# Substitutions in an antibody Fv directed at a RelE/ParE family toxin

The target was a bacterial toxin of the RelE/ParE family, part of a type II toxin-antitoxin system. Its site was a largely helical surface on which hydrophobic side chains lay among acidic and basic ones. All structures and effects reported here came from computation, not experiment.

Target sequence: MRYDVILRAKARDEAVEAARYIAEHASLEAALRWYEGFEDTVGALSTMPARFSLARENGAVAGCELRQVIFKSHRVIFTICARQVHILHIRHVARAVLEGGDLEL

Starting Fv: VH: QVQLVESGGGSVQPGRSLRLSCEASGFTLSRGLIHWVRQPPGKGLEWVSSIYGGLRSIAYADSVKGRFTISRDNARNSLYLQMNSLRLEDTAFYYCAKATFRDRGEDPTRVYWGQGTLVTVSS VL: QSVLTQPPSASGTPGQRVTISCSGSSSNIDRNSVYWYQQLPGTAPKLLIYRNSNRPSGVPDRFSGSRSGTSASLAISGLRSEDEADYYCAAFEGSGTLRDVFGTGTKVTVL

A model of the two together, with the target as the first chain:
């Protein structure tokens, strides 16, 4: 079974921000390598997305199951709805857990 | 098989416009870094412009900024270079090139070039 | 605006080793990886070396690259007649931009 993977606007902005941080603190090439790996990670969620662990934020919004996949030092937070995977947030692993009011559903 | 094909070159007078196209097959242009690079006949390579779709970033060489515009049509899997206010010094072969960057794996970095299309600006 | 400086020519006889220098600055070669391209007569450039010293599949191991500080070098060992070509180094300029800079080019002649 294949799912449509939807990168929501907030998640896209957070991924761009992560890439820009890497470019500033390491190199542009490192940022581009990271971003291509991020895109591959997101693309892989089109198959068997439920194989990944529940996120720590799971339960913060009733009726919404939140899962995550780790890519490098970042958590890719997503939810599965019907035949779609919605990418909601990209957060550095050192950052605090999102609260329900901070989640963009 | 990955392929890039440039088109739209030709002869024009100074001050006129041309639009170059770069059509990709075997991969999509919606991702990755894509360049326009030019080479005056018998001379070296000169970077013109780049676009990275995922990061919404575009850059231009100072010599073409304000006159050239890079754009992408994902539906046609094509890249364009709109060249306005052409000058004699814009005469060159124009190549499109796509770079991919991988963090790991068997083919971590690749750069694919098209065959080039000639632009001649003369009176 | 910046340019990477290469010698305009280099030559050797078959079997010899030829080296090509690429001189840049703290804003390009020192902070960003160096790429090398081979351009055979009448053809488009081809990627020869990426990330300073790595070869794509299909590039013979007689081509090698290195970087030190603001300079880079391409070496061709066991020179062959098919190596007669123009060679260009390239790197990103600065940080956080997509600006690229090419070297001035080196014509390698096999004597």
């Amino acid at each position: 079974m294949r799912y449509d993977v939807i990168l929501r606007a907030k998640a896209r902005d957070e991924a761009v921000e992560a890439a820009r941080y890497i470019a500033e603190h390491a190199s542009l090439e490192a940022a581009l390598r990271w971003y291509e790996g991020f895109e591959d990670t997101v693309g892989a969620l089109s198959t068997m997305p439920a194989r990944f662990s529940l996120a720590r934020e799971n339960g913060a919004v009733a009726g919404c199951e939140l899962r995550q996949v780790i890519f490098k030092s970042h958590r890719v937070i997503f939810t599965i709805c019907a035949r779609q995977v919605h990418i909601l947030h990209i957060r550095h692993v050192a950052r605090a857990v999102l609260e329900g009011g901070d989640l963009e559903l | 098989q990955v392929q890039l094909v440039e088109s739209g070159g030709g002869s024009v007078q100074p001050g006129r416009s041309l639009r170059l196209s770069c059509e990709a097959s075997g991969f999509t242009l919606s991702r990755g870094l894509i360049h326009w690079v030019r080479q005056p006949p018998g001379k070296g390579l000169e970077w013109v412009s780049s676009i990275y779709g995922g990061l919404r970033s575009i850059a231009y060489a100072d010599s073409v900024k304000g006159r050239f515009t890079i754009s992408r049509d994902n539906a046609r899997n094509s890249l364009y270079l709109q060249m306005n206010s052409l000058r004699l010094e814009d005469t060159a072969f124009y190549y499109c090139a796509k770079a991919t960057f991988r963090d790991r794996g068997e083919d971590p970095t690749r750069v694919y070039w098209g065959q080039g299309t000639l632009v001649t600006v003369s009176s | 605006q910046s340019v990477l400086t290469q010698p305009p020519s280099a030559s050797g006889t078959p079997g010899q080793r030829v080296t090509i220098s690429c001189s840049g600055s703290s804003s390009n070669i020192d902070r960003n990886s160096v790429y090398w391209y081979q351009q055979l007569p009448g053809t488009a450039p081809k990627l020869l070396i990426y990330r300073n010293s790595n070869r794509p599949s299909g590039v013979p191991d007689r081509f090698s690259g290195s970087r030190s500080g603001t300079s880079a070098s391409l070496a061709i060992s066991g020179l062959r007649s098919e190596d007669e070509a123009d060679y260009y180094c390239a790197a990103f300029e600065g940080s956080g931009t997509l600006r690229d800079v090419f070297g001035t080019g080196t014509k390698v002649t096999v004597l």

Residues were numbered sequentially along each chain, not by an antibody scheme, and binder residues are marked VH or VL. In the starting model, VH Phe101 lay against target Glu29, Leu32 and Arg33, while VH Tyr52, VH Leu55 and VL Phe92 together covered target Val16, Leu28, Leu32 and Tyr35. VH Arg31 formed salt bridges with target Glu39 and Asp40. Each round was compared with the reference, the best design up to that point.

## 1. VH F101K and VL F92Y

Combining VH F101K with VL F92Y gave a far poorer predicted binder, and the starting design remained the reference. Besides its ring contacts, VH Phe101 had made a backbone hydrogen bond to target Glu36, and VL Phe92 had rested on target Leu28 and Leu32. The variant could not be placed reliably on the toxin. Exchanging a central ring for a flexible, charged chain was a plausible cause, but this round did not separate the substitutions.

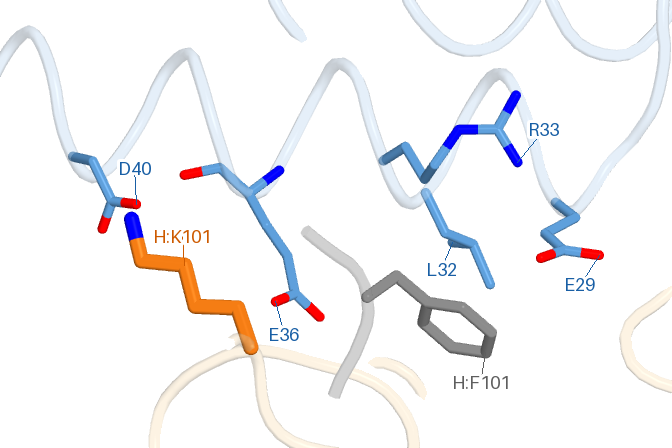
VH F101K, laid onto the earlier design's pose near target Glu29, Leu32, Arg33 and Glu36, with the old side chain gray, the new one orange and target residues blue. In every panel, a dashed line is a polar contact in that particular model; some don't hold up in repeat predictions, and the text doesn't count them.

## 2. VH A99S and VL T97S

VH A99S with VL T97S left predicted binding essentially unchanged, and neither was kept. In CDR-H3, VH Ala99 had only grazed target Glu36, and serine made no persistent contact. VL residue 97, in CDR-L3, brushed target Leu28 as either threonine or serine. These small changes at marginal contacts apparently cost little.

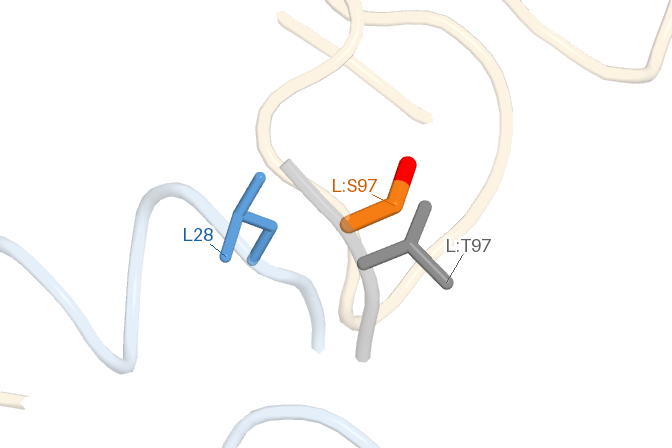
VL T97S beside target Leu28.

## 3. VH I34L and VL G96R

The pair VH I34L and VL G96R was expected to help, and the variant became the reference. VH residue 34, in CDR-H1, had no lasting target contact in either form. In CDR-L3, VL Gly96 had lightly touched target Ala23, whereas arginine just reached target Glu24, whose backbone also gained a hydrogen bond from VL Arg31. A positive charge near this glutamate was chemically reasonable, although neither substitution could be credited alone.

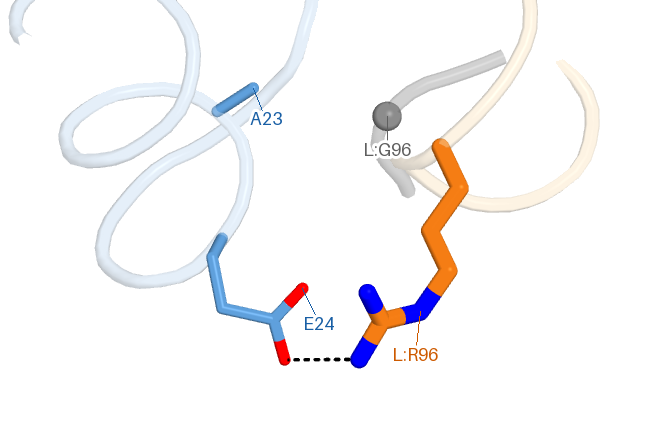
VL G96R near target Ala23 and Glu24.

## 4. VL F92Y

On its own, VL F92Y made little predicted difference and was not adopted. This CDR-L3 phenylalanine had contacted target Leu28 and Leu32, and tyrosine kept only Leu28. The position therefore seemed to tolerate a hydroxyl on its ring, which pointed to VH F101K as the likelier cause of the loss in round 1.

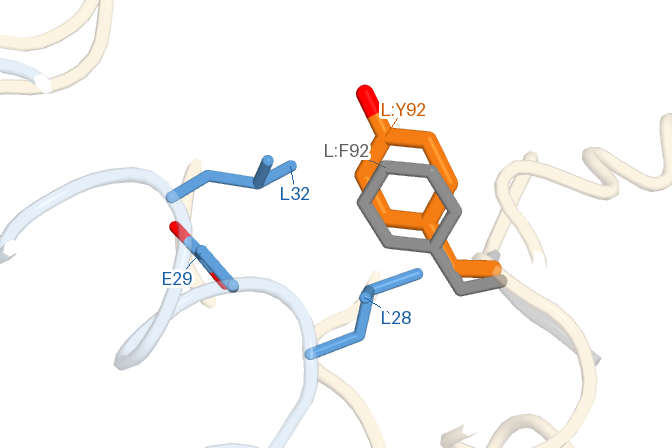
VL F92Y with target Leu28, Glu29 and Leu32.

## 5. VH G32P and VL T97S

VH G32P together with VL T97S was expected to hurt, so the reference stood. The faint contact between VH Gly32 and target Glu36 disappeared with proline. VL Ser97 still skimmed target Leu28, and VL Ser95 gained a hydrogen bond to target Glu24. Since VL T97S had been part of a neutral pair, suspicion fell on the proline, which may have restricted the CDR-H1 backbone.

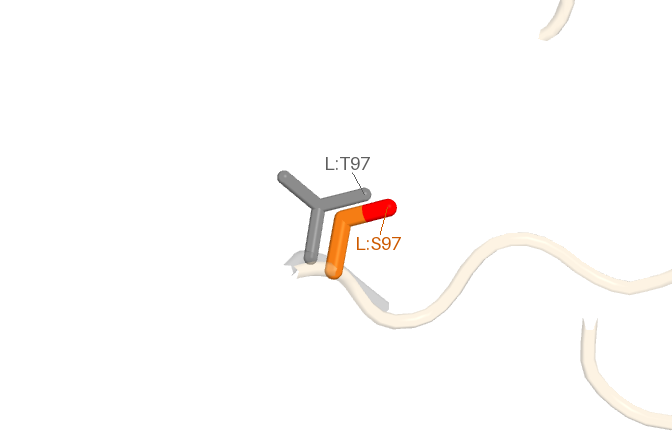
VL T97S, with no target residue close enough to be drawn.

## 6. VH Y52T

With VH Y52T, predicted binding stayed about level, and the reference was retained. The CDR-H2 tyrosine had lain against target Leu32 and Tyr35 and hydrogen-bonded to target Glu36. The much smaller threonine kept only a light touch on Leu32. The contacts did not explain why so large a loss was tolerated.

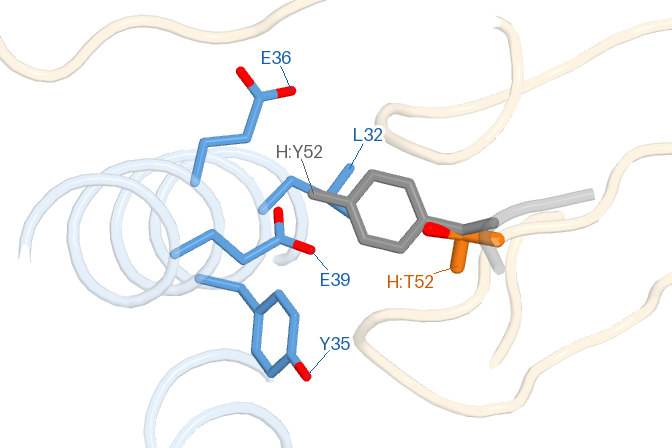
VH Y52T among target Leu32, Tyr35, Glu36 and Glu39.

## 7. VH G32S

The single substitution VH G32S produced a poorer predicted binder and was discarded. Like proline, serine lost the glycine's slight contact with target Glu36, although VL Leu98 gained packing against target Leu32. That even a small side chain carried a penalty suggested that CDR-H1 had little room here or needed a backbone conformation favored by glycine.

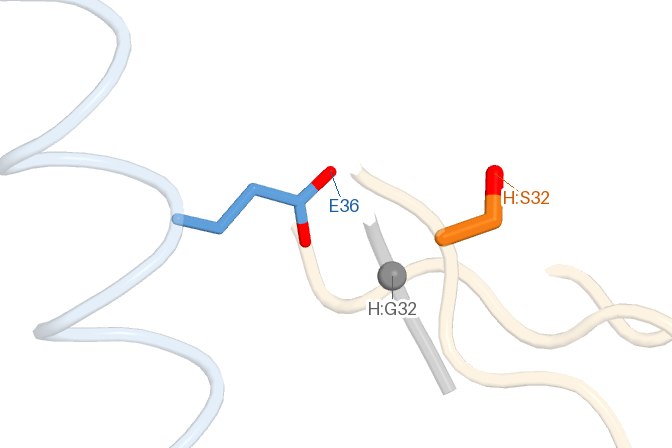
VH G32S beside target Glu36.

## 8. VH G32T and VL R96L

Pairing VH G32T with VL R96L was expected to hurt badly, and both were dropped. VL Leu96 exchanged the arginine's light contact with target Glu24 for packing against target Arg20, Ala23 and Leu28. VH Thr32, however, made no stable contact, VH Arg31 lost its hydrogen bond to the backbone of target Glu36, and VL Phe92 left target Leu32. The result fitted a preference for glycine at VH 32, though removing the arginine may also have contributed.

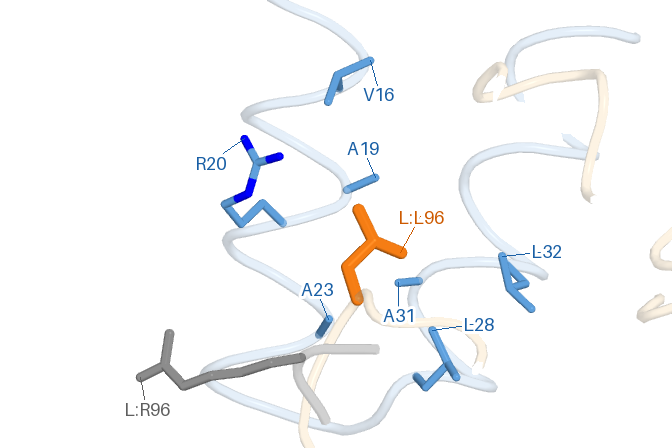
VL R96L with target residues including Arg20, Ala23, Leu28 and Leu32.

## 9. VH F101Y

VH F101Y yielded a much poorer predicted binder, leaving the reference in place. Phenylalanine had fitted against target Glu29, Leu32 and Arg33, but with tyrosine no dependable binding pose emerged. The only addition was a hydroxyl at the ring's tip, suggesting that this CDR-H3 position could not accommodate the extra length or satisfy a polar group at that depth.

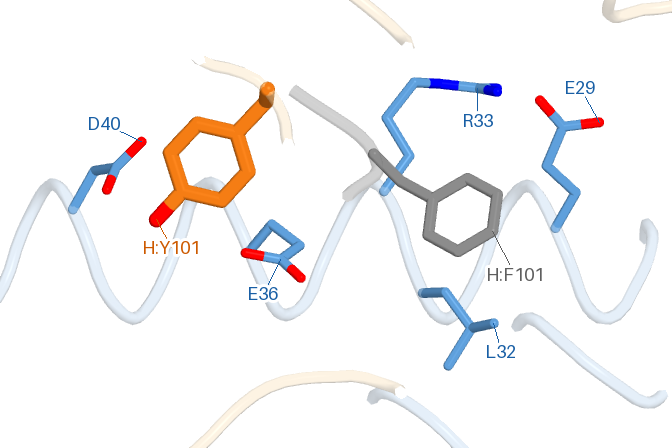
VH F101Y, laid onto the earlier design's pose near target Glu29, Leu32, Arg33 and Glu36.

## 10. VH L55I and VH R56N

No appreciable change was predicted for VH L55I with VH R56N, and they were not carried forward. In CDR-H2, isoleucine preserved the leucine's packing on target Val16 and Tyr35. VH Arg56 had lain against the similarly charged target Arg12, whereas asparagine made no consistent contact. Lost packing and relieved repulsion may have offset each other.

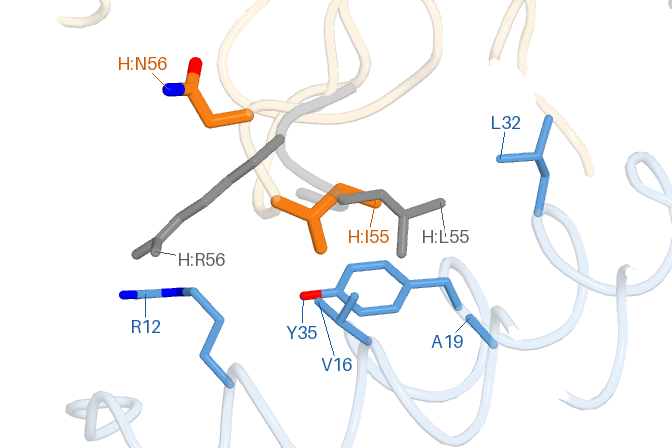
VH L55I and VH R56N near target Arg12, Val16 and Tyr35.

## 11. VH T109V

VH T109V gave a better predicted binder, which became the reference. Threonine and valine, similar in shape, both only grazed target Glu29. The gains lay elsewhere, as VH Asp103 came to rest against target Arg33 and VL Phe92 against Glu29. Replacing a hydroxyl with a methyl may have settled CDR-H3 and its neighbors, making the benefit indirect.

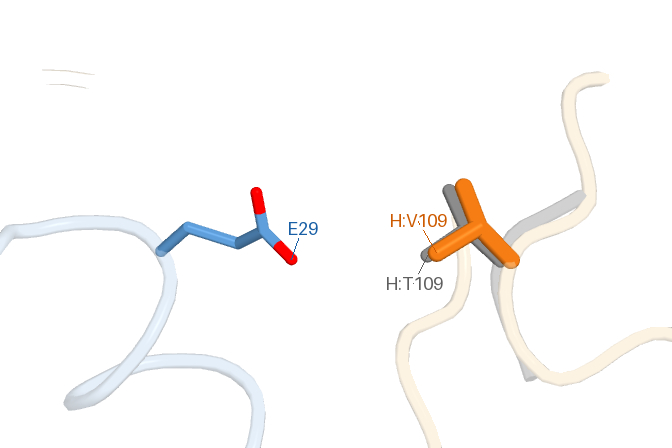
VH T109V beside target Glu29.

## 12. VH G53D and VH P108V

Together, VH G53D and VH P108V were expected to help, and both entered the reference. Neither original residue had held a target contact. In CDR-H2, VH Asp53 now just reached the oppositely charged target Arg12, while VH Val108 in CDR-H3 still made none. VH Arg102 gained packing on target Arg33 and Glu36 and a backbone hydrogen bond to Glu36. Meanwhile, VH Asp103 lost its packing and salt bridge with Arg33, and VH Arg31 its bond to the Glu36 backbone. Removing the proline may have let CDR-H3 rearrange, but the two effects were not separated.

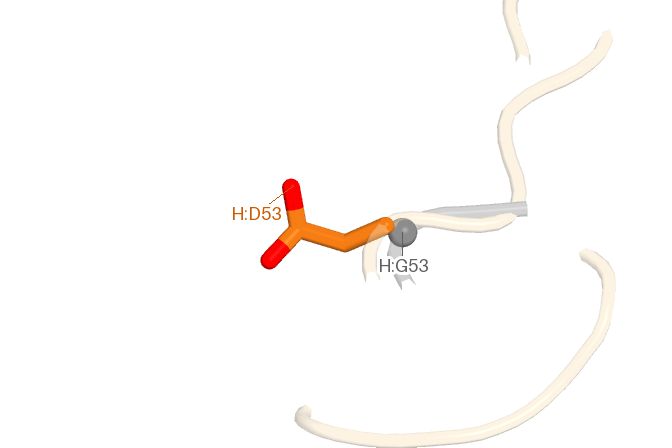
VH G53D, with no target residue near enough to be drawn.

## 13. VH L33V and VH A99E

A poorer predicted binder resulted from VH L33V with VH A99E, and neither was retained. In CDR-H1, valine packed against target Leu32, which leucine had only brushed. VH Glu99, like the alanine, lightly touched target Glu36. Backbone hydrogen bonds appeared with target Arg12, Arg20 and Glu36, while VL Phe92 lost target Glu29. Placing one carboxylate near another may have outweighed the gains, although the valine could not be excluded as a cause.

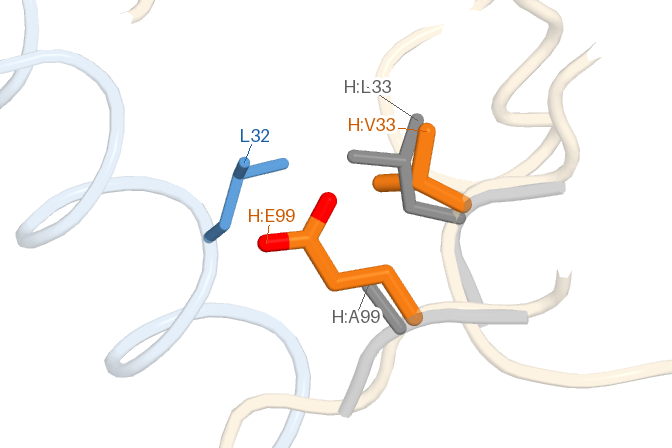
VH L33V and VH A99E with target Leu32.

## 14. VL F92R

VL F92R was expected to hurt and was set aside. The ring had spanned target Leu28, Glu29 and Leu32, but arginine retained only Leu28. CDR-H2 also shifted: VH Leu55 moved from target Val16 to Ala19 and Arg20, and VH Tyr52 and VH Gly54 lost hydrogen bonds to target Glu39 and Tyr35, respectively. Because tyrosine had given up Leu32 without penalty, the likelier problem was replacing an aromatic ring with a charged group beside a hydrophobic patch.

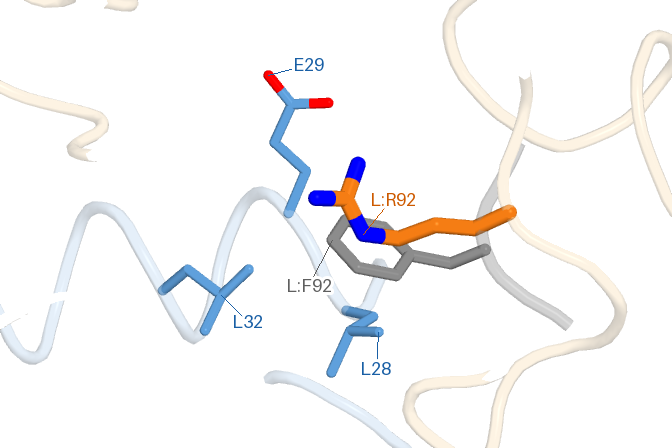
VL F92R against target Leu28, Glu29 and Leu32.

## 15. VH F101H

The VH F101H variant was about equal to the reference in predicted binding and did not replace it. Histidine preserved the packing on target Glu29, Leu32, Arg33 and Glu36 and the backbone hydrogen bond to Glu36, and added another hydrogen bond to that glutamate. VL Ser33 gained a bond to Glu29, while VH Arg102 and VL Phe92 lost some packing. Set beside lysine and tyrosine, this suggested that a compact, flat ring mattered more than strict hydrophobicity.

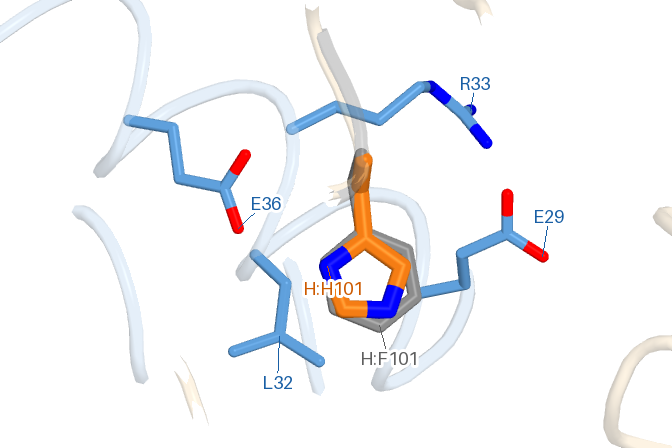
VH F101H with target Glu29, Leu32, Arg33 and Glu36.

## 16. VH G54L and VH L55N

VH G54L combined with VH L55N made a far poorer predicted binder and was rejected. VH Leu54 packed on target Val16 and Tyr35 but lacked the glycine's backbone hydrogen bond to Tyr35. VH Asn55 kept Val16 and lost Tyr35. VH Tyr52 also lost its bond to target Glu39 and VH Arg56 left target Arg12, although VH Asp107 gained a salt bridge with target Lys72. A distorted CDR-H2 turn or a polar residue on a hydrophobic patch could each have been responsible.

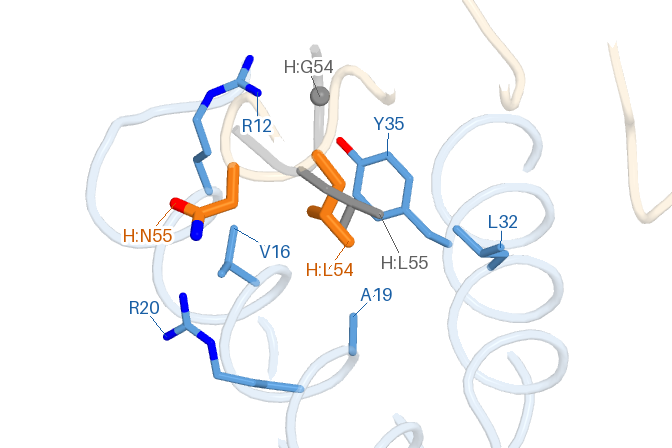
VH G54L and VH L55N near target Arg12, Val16, Leu32 and Tyr35.

## The final design and the preferences of the site

The best design was the reference established in round 12, carrying VH I34L, G53D, P108V and T109V and VL G96R. It was a far better predicted binder than the starting Fv, with a confidently modelled interface.

Final Fv: VH: QVQLVESGGGSVQPGRSLRLSCEASGFTLSRGLLHWVRQPPGKGLEWVSSIYDGLRSIAYADSVKGRFTISRDNARNSLYLQMNSLRLEDTAFYYCAKATFRDRGEDVVRVYWGQGTLVTVSS VL: QSVLTQPPSASGTPGQRVTISCSGSSSNIDRNSVYWYQQLPGTAPKLLIYRNSNRPSGVPDRFSGSRSGTSASLAISGLRSEDEADYYCAAFEGSRTLRDVFGTGTKVTVL

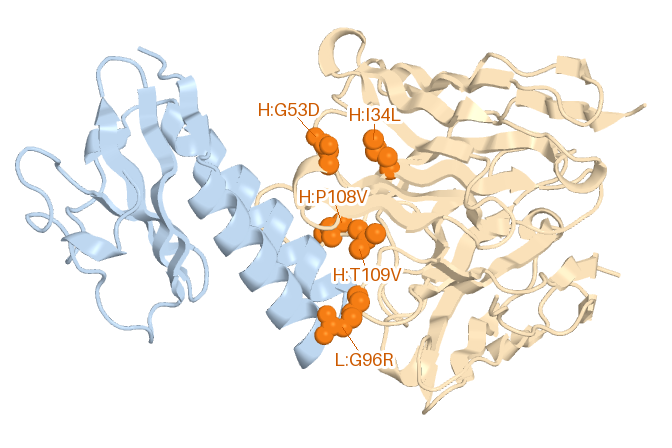
The whole final complex, with the target pale blue, the binder pale orange and side chains that differ from the start as orange spheres.

The predictions favored preserving the central contacts and making changes around them. VH 101, against target Glu29, Leu32, Arg33 and Glu36, called for a compact ring, either phenylalanine or histidine. VL 92, over target Leu28, suited phenylalanine or tyrosine. Target Val16 and Tyr35 were well served by glycine at VH 54 followed by leucine or isoleucine, while VH Tyr52 was replaceable by threonine despite its contacts. Glycine was preferred at VH 32 and valine over threonine at VH 109.

Around this core, the favored design matched the target's charges. VH Arg31 paired with target Glu39 and Asp40, VL Arg51 with Glu29, VL Arg96 with Glu24, VH Arg56 with Asp13 and VH Asp107 with Arg33, although these salt bridges were not tested individually. The predictions argued against tyrosine at VH 101, arginine at VL 92 and a side chain at VH 32. Less certainly, because they were tried only in pairs, they also disfavored lysine at VH 101, glutamate at VH 99 beside target Glu36, and a bulky VH 54 followed by a polar VH 55.